# Shaping a minibinder against a Spirosoma DinB family protein

The target is a DinB family protein from Spirosoma: MTTEPIDPLRFPIGPWQPQETYTLADIRQLVDQIRTLPDVYALVLNNATPDDLQKQYRPGSWTVQQLVHHVADMHLLHFFRLKNALVEPGTTTLMVDMNGWAALPEAQNAPISDSVTMLYGVHRRIAFLAGSLQPEELAVTYYHPVRARTLTIPQALSMTVWHGEHHLAHIRLAMQA

The starting design is a 68-residue minibinder: MTRRERRARRLFRRVYDYLINNDDEVPPDISREELARRFAHYARYVAGNDPELIAAFLRSPEYRELIR

Predicted starting complex, target first:
Amino acid sequence: MTTEPIDPLRFPIGPWQPQETYTLADIRQLVDQIRTLPDVYALVLNNATPDDLQKQYRPGSWTVQQLVHHVADMHLLHFFRLKNALVEPGTTTLMVDMNGWAALPEAQNAPISDSVTMLYGVHRRIAFLAGSLQPEELAVTYYHPVRARTLTIPQALSMTVWHGEHHLAHIRLAMQA
Amino acid sequence: MTRRERRARRLFRRVYDYLINNDDEVPPDISREELARRFAHYARYVAGNDPELIAAFLRSPEYRELIR
Repeated sequence: MTTEPIDPLRFPIGPWQPQETYTLADIRQLVDQIRTLPDVYALVLNNATPDDLQKQYRPGSWTVQQLVHHVADMHLLHFFRLKNALVEPGTTTLMVDMNGWAALPEAQNAPISDSVTMLYGVHRRIAFLAGSLQPEELAVTYYHPVRARTLTIPQALSMTVWHGEHHLAHIRLAMQA
Repeated sequence: MTRRERRARRLFRRVYDYLINNDDEVPPDISREELARRFAHYARYVAGNDPELIAAFLRSPEYRELIR
């Protein structure tokens, strides 16, 4: 009996795999990746046509337009989770109905440039916050009920990096179709 | 179908859409045991402090068939 491989259209860079521990150098690298990721989104989307925005990375998936808005929305939520963990450590984080959000007319029709602009603001603030933390602050946690695990601040940062790269890969796949 | 049973079916559809119909937080090769655990966890999160709704969800034919 063989194990079926993970579908590369669904998980093109594989699932998120956090480290158990992070060095200060690891955290600096995560912060640098967070700071630069909006530039990569802007570059990839620079000349996207209206047809490009309607493309999907697999049959039935979100479109490029929905993906861009989703990434901006979720990274703002990721920023709020970090702040809430620092103020109220150990609490269960807020989950949202991502499919419900993506179905809203705004997610399907609003200009993607607004969400690229939002990514710059959000990612700069995440990077500033993360760069300002002392070791004891980096050790605070929150609980993620869908992933069914407790996350430290560096693990949450790695999730933001992975999530941004994950959906960037979906966008690249869709635009090549 | 009772009101509680209708709510349990709506909860199931919401949990299913989030955990199965999403290329984001749940890998497609998740074991049935881990999937069952996550269904129960997320259902409790969505339902809040409604133990009768959770019990109806966990006993529903849709949930039992999915994770059998």

The site on the target includes a histidine cluster (His70, His163, His167), a basic patch (Arg10, Arg58), a stretch from Thr92 to Asn99 and another from Tyr143 to Ala148. All structures and binding effects here come from evaluating computer-generated interfaces, and none has been measured.

Each trial makes substitutions in the working design, the best binder so far, and is compared with it.

## The binder's helices and the loop between them

Trial 1 combines Ile20Leu in the first helix with Arg38Lys in the second. The starting design has no reliable placement on the target, so neither old residue has known contacts. Predicted binding goes down. The variant has no dependable pose either, leaving these conservative changes unexplained.

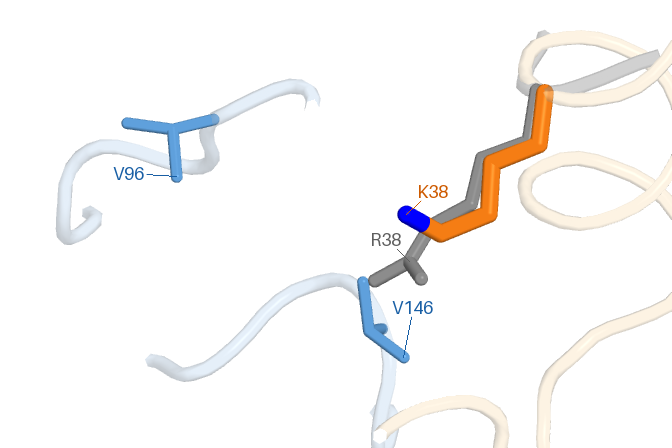
Arg38Lys near target Val96 and Val146, with the old binder laid onto the new pose, the old side chain gray, the new one orange and target residues blue. Here and below, any dashes link polar atoms that lie close in one sampled model; the text follows the consensus of the predictions, so the two can differ.

Trial 2 is Asp29Tyr, exchanging a loop acid with no assignable partner for an aromatic ring. The variant is predicted to bind about as well as the working design. Its placement remains uncertain, and Asp29 stays.

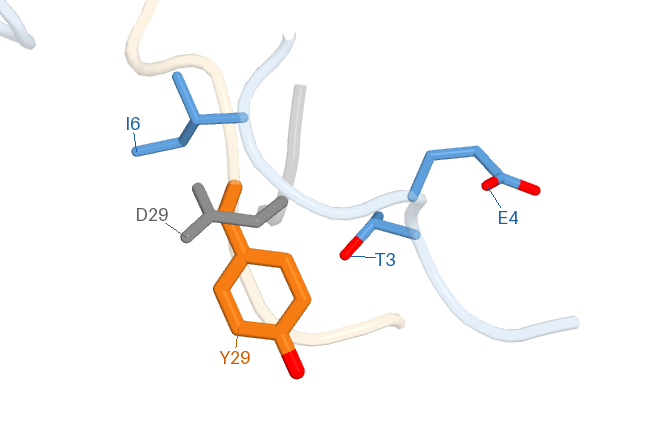
Asp29Tyr with target Thr3, Glu4 and Ile6.

Trial 3 pairs Arg37Lys with Arg38Phe, at neighbouring second-helix positions whose contacts are likewise unknown. The computed outcome for target engagement is essentially no change. Trading a positive charge for a ring does not settle the pose, and both arginines remain.

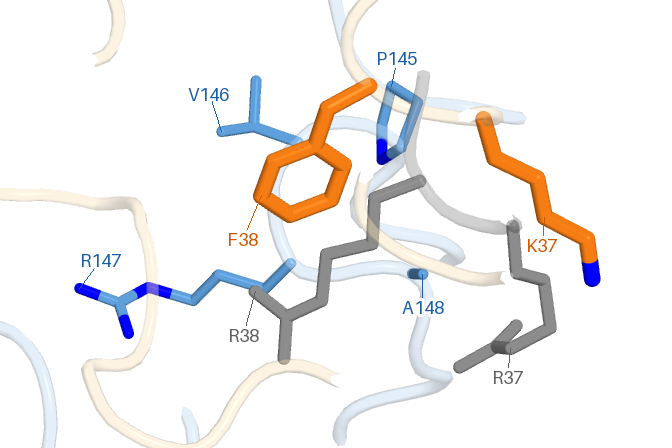
Arg37Lys and Arg38Phe beside target residues Pro145 to Ala148.

Trial 4 joins Pro27Thr in the loop to Arg38Lys, again with no established contacts to go on. The pair is expected to make a looser binder. Both trials containing Lys38 have lost ground, but neither tests it alone or yields a trustworthy interface.

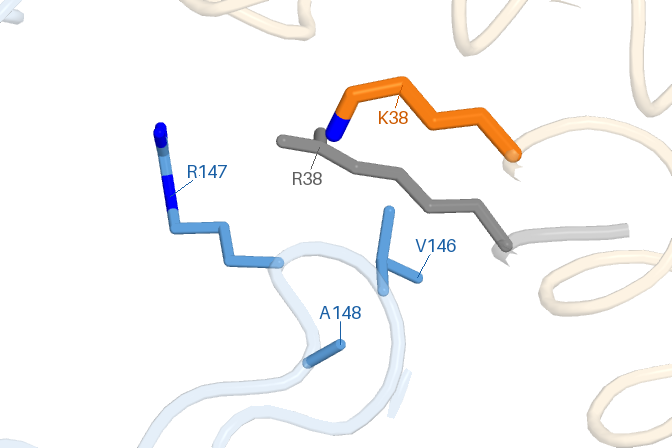
Arg38Lys near target Val146, Arg147 and Ala148.

Trial 5 is Ile20Ala, trimming the first-helix side chain, still without known partners, to a methyl group. Predicted binding rises sharply, and this becomes the working design. The binder now has a defined pose, with its loop against the target's histidines and basic patch. Ala20 itself makes no consistent contact, so the benefit is probably indirect. A small, helix-friendly residue may let the neighbouring loop settle where isoleucine would not.

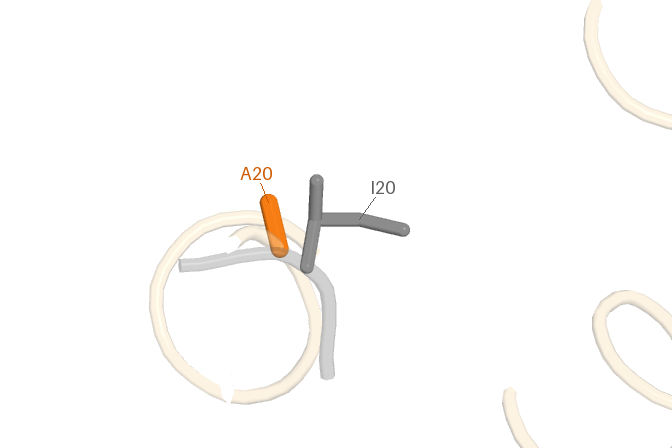
Ile20Ala, with no target residue close enough to be drawn.

## The loop and its flanking contacts

Trial 6 combines Asn21Phe and Glu25Tyr. In the binder's loop, Asn21 only grazes target Arg10 and Arg58, while Glu25 lies against target His144, Val146 and Arg147. In the model, the variant behaves as a severely compromised binder. The defined pose disappears. Two new rings may be too much for the loop, though this trial cannot separate their effects.

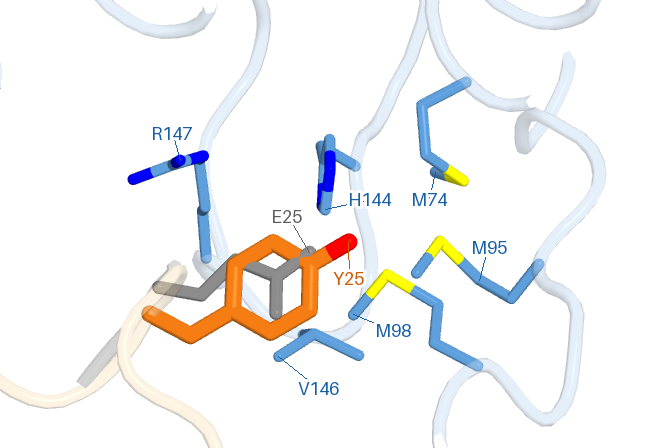
Glu25Tyr among target Met95, Met98, His144, Val146 and Arg147.

Trial 7 makes Pro27Ala and His41Trp. Binder Pro27 rests on target Phe11 and Pro15. His41, in the second helix, hydrogen-bonds to target Tyr143 and sits against Ala148. The predicted outcome for engagement is a loss.

Ala27 has no lasting contact, and Trp41 leans on target Pro145 without the Tyr143 bond. Binder Asp24 also loses its backbone bond to target Arg147. New interactions, including a salt bridge from binder Arg14 to target Asp97, apparently fail to compensate. Either the missing proline ring or the bulky tryptophan could be responsible.

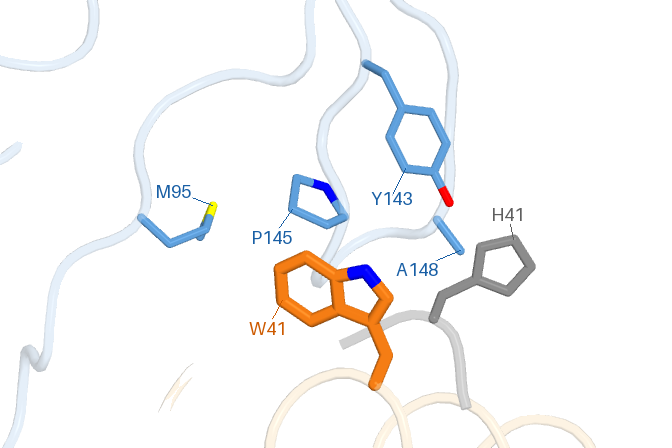
His41Trp with target Met95, Tyr143, Pro145 and Ala148.

Trial 8 combines Asp24Lys and Glu25Trp. Binder Asp24 hydrogen-bonds to target His70, His163 and His167, touches Met98 and bonds through its backbone to Arg147. Glu25 still lies along target His144, Val146 and Arg147. The substitutions are expected to make a far looser binder, and no reliable pose survives. A compact carboxylate can accept hydrogen bonds from clustered histidines, which a long, positive lysine cannot. That is a plausible cause, although Trp25 may contribute.

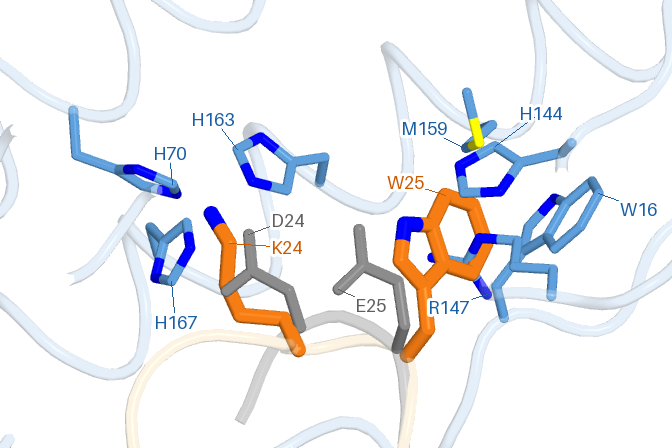
Asp24Lys and Glu25Trp laid onto the earlier design's pose, near target His70, His144, Arg147, His163 and His167.

Trial 9 tests Asn21Phe alone, replacing the asparagine that brushes target Arg10 and Arg58. Predicted binding falls steeply, and the placement again becomes uncertain. This substitution is therefore damaging enough to account for trial 6. Such light contacts hardly explain the loss, but asparagine readily adopts turn conformations that phenylalanine disfavours, so it may be shaping the loop.

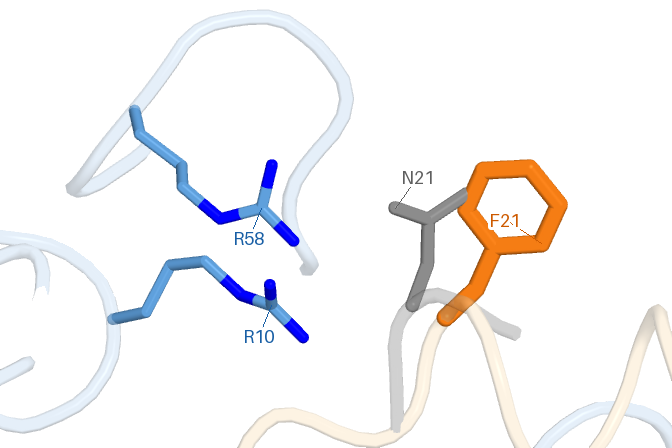
Asn21Phe beside target Arg10 and Arg58.

Trial 10 tests Glu25Tyr alone, at the position facing target His144, Val146 and Arg147. The variant is modelled as a much weaker binder. Yet Tyr25 keeps those partners and adds target Met98, while binder Asp17, Tyr18 and Leu19 gain contacts too. The contacts do not explain the result. One possibility is charge, since removing an acid makes an arginine-rich binder more positive beside the target's arginines.

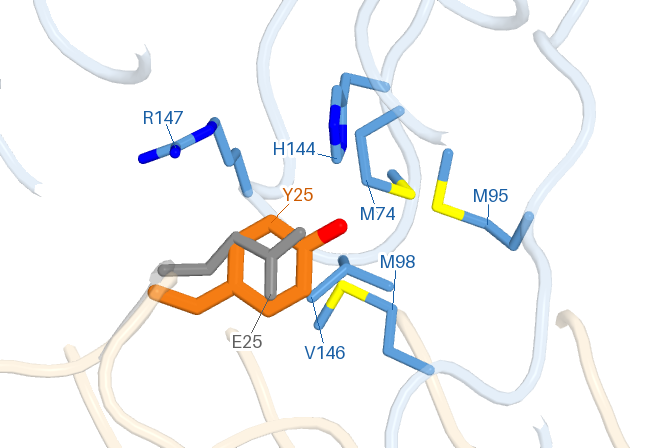
Glu25Tyr with target Met74, Met95, Met98, His144, Val146 and Arg147.

## The basic patch and the Tyr143 edge

Trial 11 pairs Asp23Lys with Glu25Leu, which removes the acid alongside target Val146 and Arg147. Binder Asp23 forms salt bridges with target Arg10 and Arg58, a hydrogen bond to Tyr57 and a backbone bond to His166. The computed outcome for engagement is a large loss, with no dependable pose. Lysine between arginines would turn attraction into repulsion, though the leucine's share is unknown.

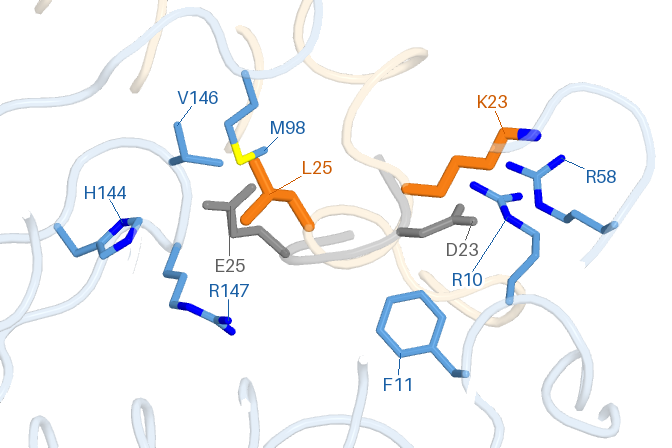
Asp23Lys and Glu25Leu laid onto the earlier design's pose, near target Arg10, Arg58, Val146 and Arg147.

Trial 12 combines Asp23Trp and His41Met, replacing the binder's partners for the target's basic patch and Tyr143. The pair is predicted to loosen binding greatly, and the model cannot place the variant securely. Tryptophan cannot form salt bridges and methionine is a poor hydrogen-bond partner, so both ends of the interface may suffer.

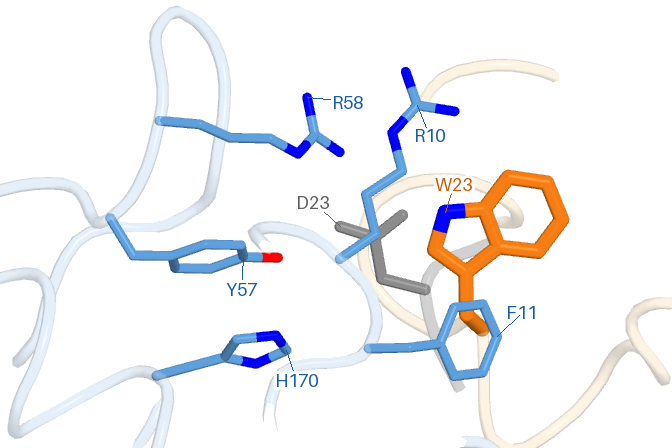
Asp23Trp with target Arg10, Phe11, Tyr57, Arg58 and His170.

Trial 13 makes Asn22Ser and His41Ser. Binder Asn22 is in glancing contact with target Arg10, Phe11, Met98 and Val146, and His41 still meets Tyr143 and Ala148. Predicted binding goes up substantially, and both serines enter the working design.

The backbone of Ser22 hydrogen-bonds to target Arg10. Ser41 retains the histidine's partners and adds a bond to the backbone of target Pro145. Its small hydroxyl side chain may let the helix sit closer while preserving the polar link that Trp41 lost. There are apparent costs: binder Arg38 approaches the like charge of target Arg147, and binder Tyr18 and Arg37 lose bonds to the target backbone. Neither serine is tested alone, so the credit belongs to the pair.

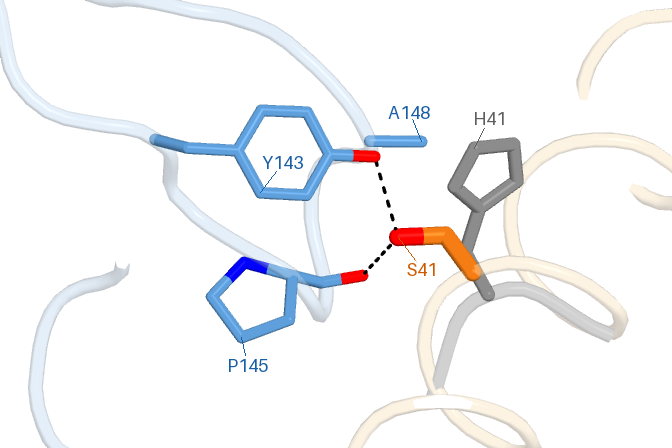
His41Ser with target Tyr143, Pro145 and Ala148.

## The loop's ends and the methionine surface

Trial 14 is Ala20Pro, at the end of the binder's first helix, where alanine now just reaches target Arg10. The variant behaves as a weaker binder in the prediction. Pro20 makes the same faint contact. Elsewhere, binder Tyr18 and Val26 gain interactions, but Arg38 loses its packing on target Val146 and Tyr42 on target Met95. Proline's constrained backbone may shift how the helices sit, again suggesting that position 20 acts through shape.

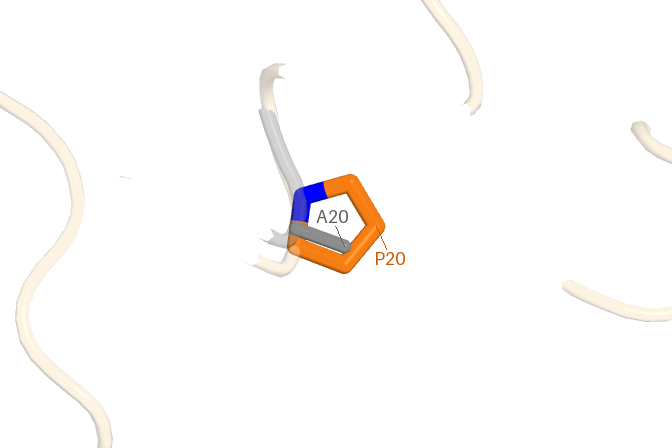
Ala20Pro, with no target residue within drawing range.

Trial 15 combines Glu25Tyr and Asp29Arg. Binder Glu25 now touches only target Val146 and Arg147, and Asp29 rests on target Ile6. The predicted outcome for engagement is an improvement, and both substitutions are carried forward.

Tyr25 spreads across target Met95, Met98, His144, Val146 and Arg147, a partly greasy surface suited to a ring. Arg29 has no persistent partner. Binder Tyr18 regains its bond to the backbone of target Val96, while the backbones of binder Val26 and Tyr42 bond to target Arg10 and Pro145, respectively.

The same tyrosine fared badly in trial 10, so its effect seems to depend on the serines, Arg29 or both. The binder is also more positive still, which argues against overall charge as the explanation for that earlier loss.

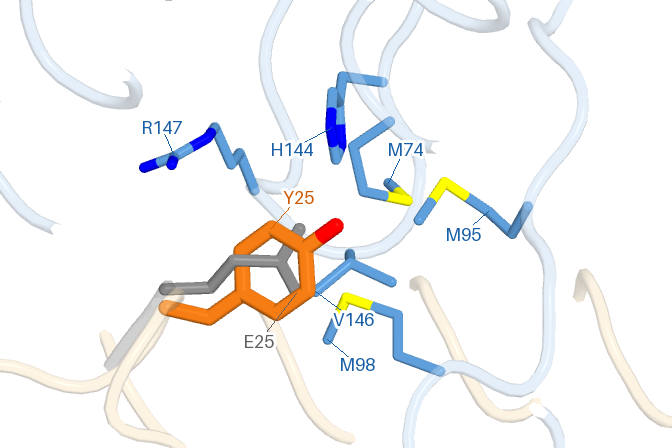
Glu25Tyr amid target Met95, Met98, His144, Val146 and Arg147.

Trial 16 reverses one change with Arg29Asp and adds Ala36Lys in the second helix. Neither old residue holds a steady contact with the target. The pair is expected to make a looser binder. Asp29 returns to target Ile6, Lys36 finds no partner, and binder Arg37 gains contacts with target Ala148, but binder Pro28 leaves target Phe11. Arg29 may help position the loop's prolines, although Lys36 could equally be the problem.

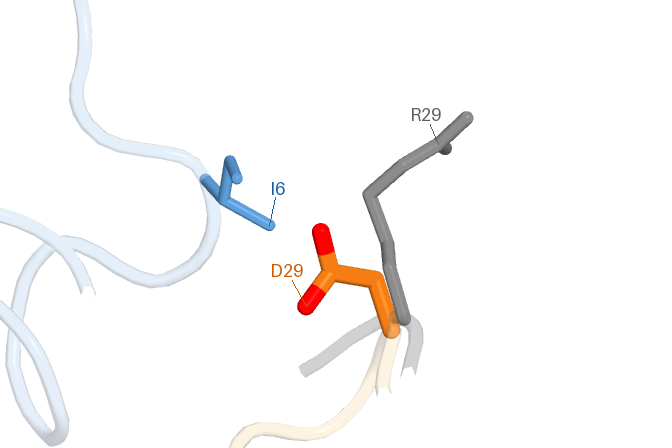
Arg29Asp beside target Ile6.

Trial 17 combines Tyr18Phe and Asp23Gln. Binder Tyr18 packs against target Val146 and bonds to the backbone of Val96, while Asp23 bridges target Arg10 and Arg58. Predicted binding drops heavily.

Phe18 keeps the packing but lacks the hydroxyl for the bond. Gln23 still bonds to target Tyr57 and His166 and touches Trp62, but the salt bridges are gone, as are the backbone bonds from binder Asn21 and Val26 to target Arg10. Every replacement of Asp23 has come with a large loss, suggesting that its charge matters, though each had a companion substitution.

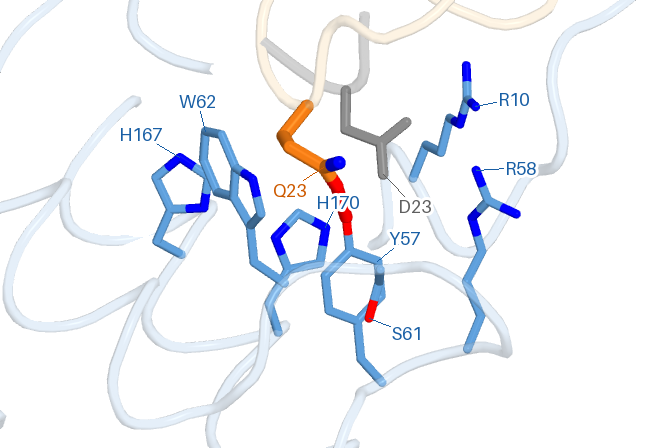
Asp23Gln with target Arg10, Tyr57, Arg58 and Trp62.

## The whole interface

The best design overall comes from trial 15: MTRRERRARRLFRRVYDYLANSDDYVPPRISREELARRFASYARYVAGNDPELIAAFLRSPEYRELIR

It carries Ile20Ala, Asn22Ser, Glu25Tyr, Asp29Arg and His41Ser, has a confidently modelled interface and is predicted to bind far better than the start.

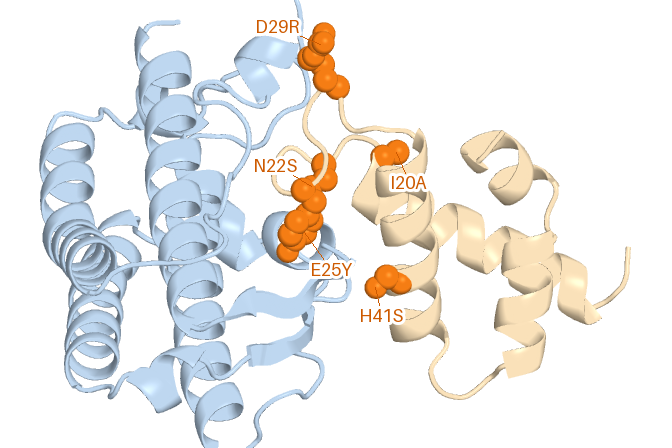
The final complex, with the target pale blue, the binder pale orange and side chains that differ from the start as orange spheres.

The predictions favor a loop anchored by short acids, with binder Asp23 at target Arg10 and Arg58 and binder Asp24 in the histidine cluster. Around them, the binder backbone at positions 21, 22 and 26 bonds to target Arg10, and prolines at 27 and 28 cover target Phe11. Tyrosine at 25 suits the target's methionine surface, but is favored only in the company of Ser22, Ser41 and Arg29.

In the binder's helices, the models favor alanine at 20 and a small hydrogen-bonding side chain at 41, facing target Tyr143. Binder Tyr18, Tyr42 and Tyr45 supply packing and hydrogen bonds around target Met95, Val96, Pro145 and Val146.

The predictions argue against phenylalanine at 21 and proline or isoleucine at 20. Less directly, because these changes came in pairs, they discourage removing either anchoring acid or placing a large hydrophobic residue at 41.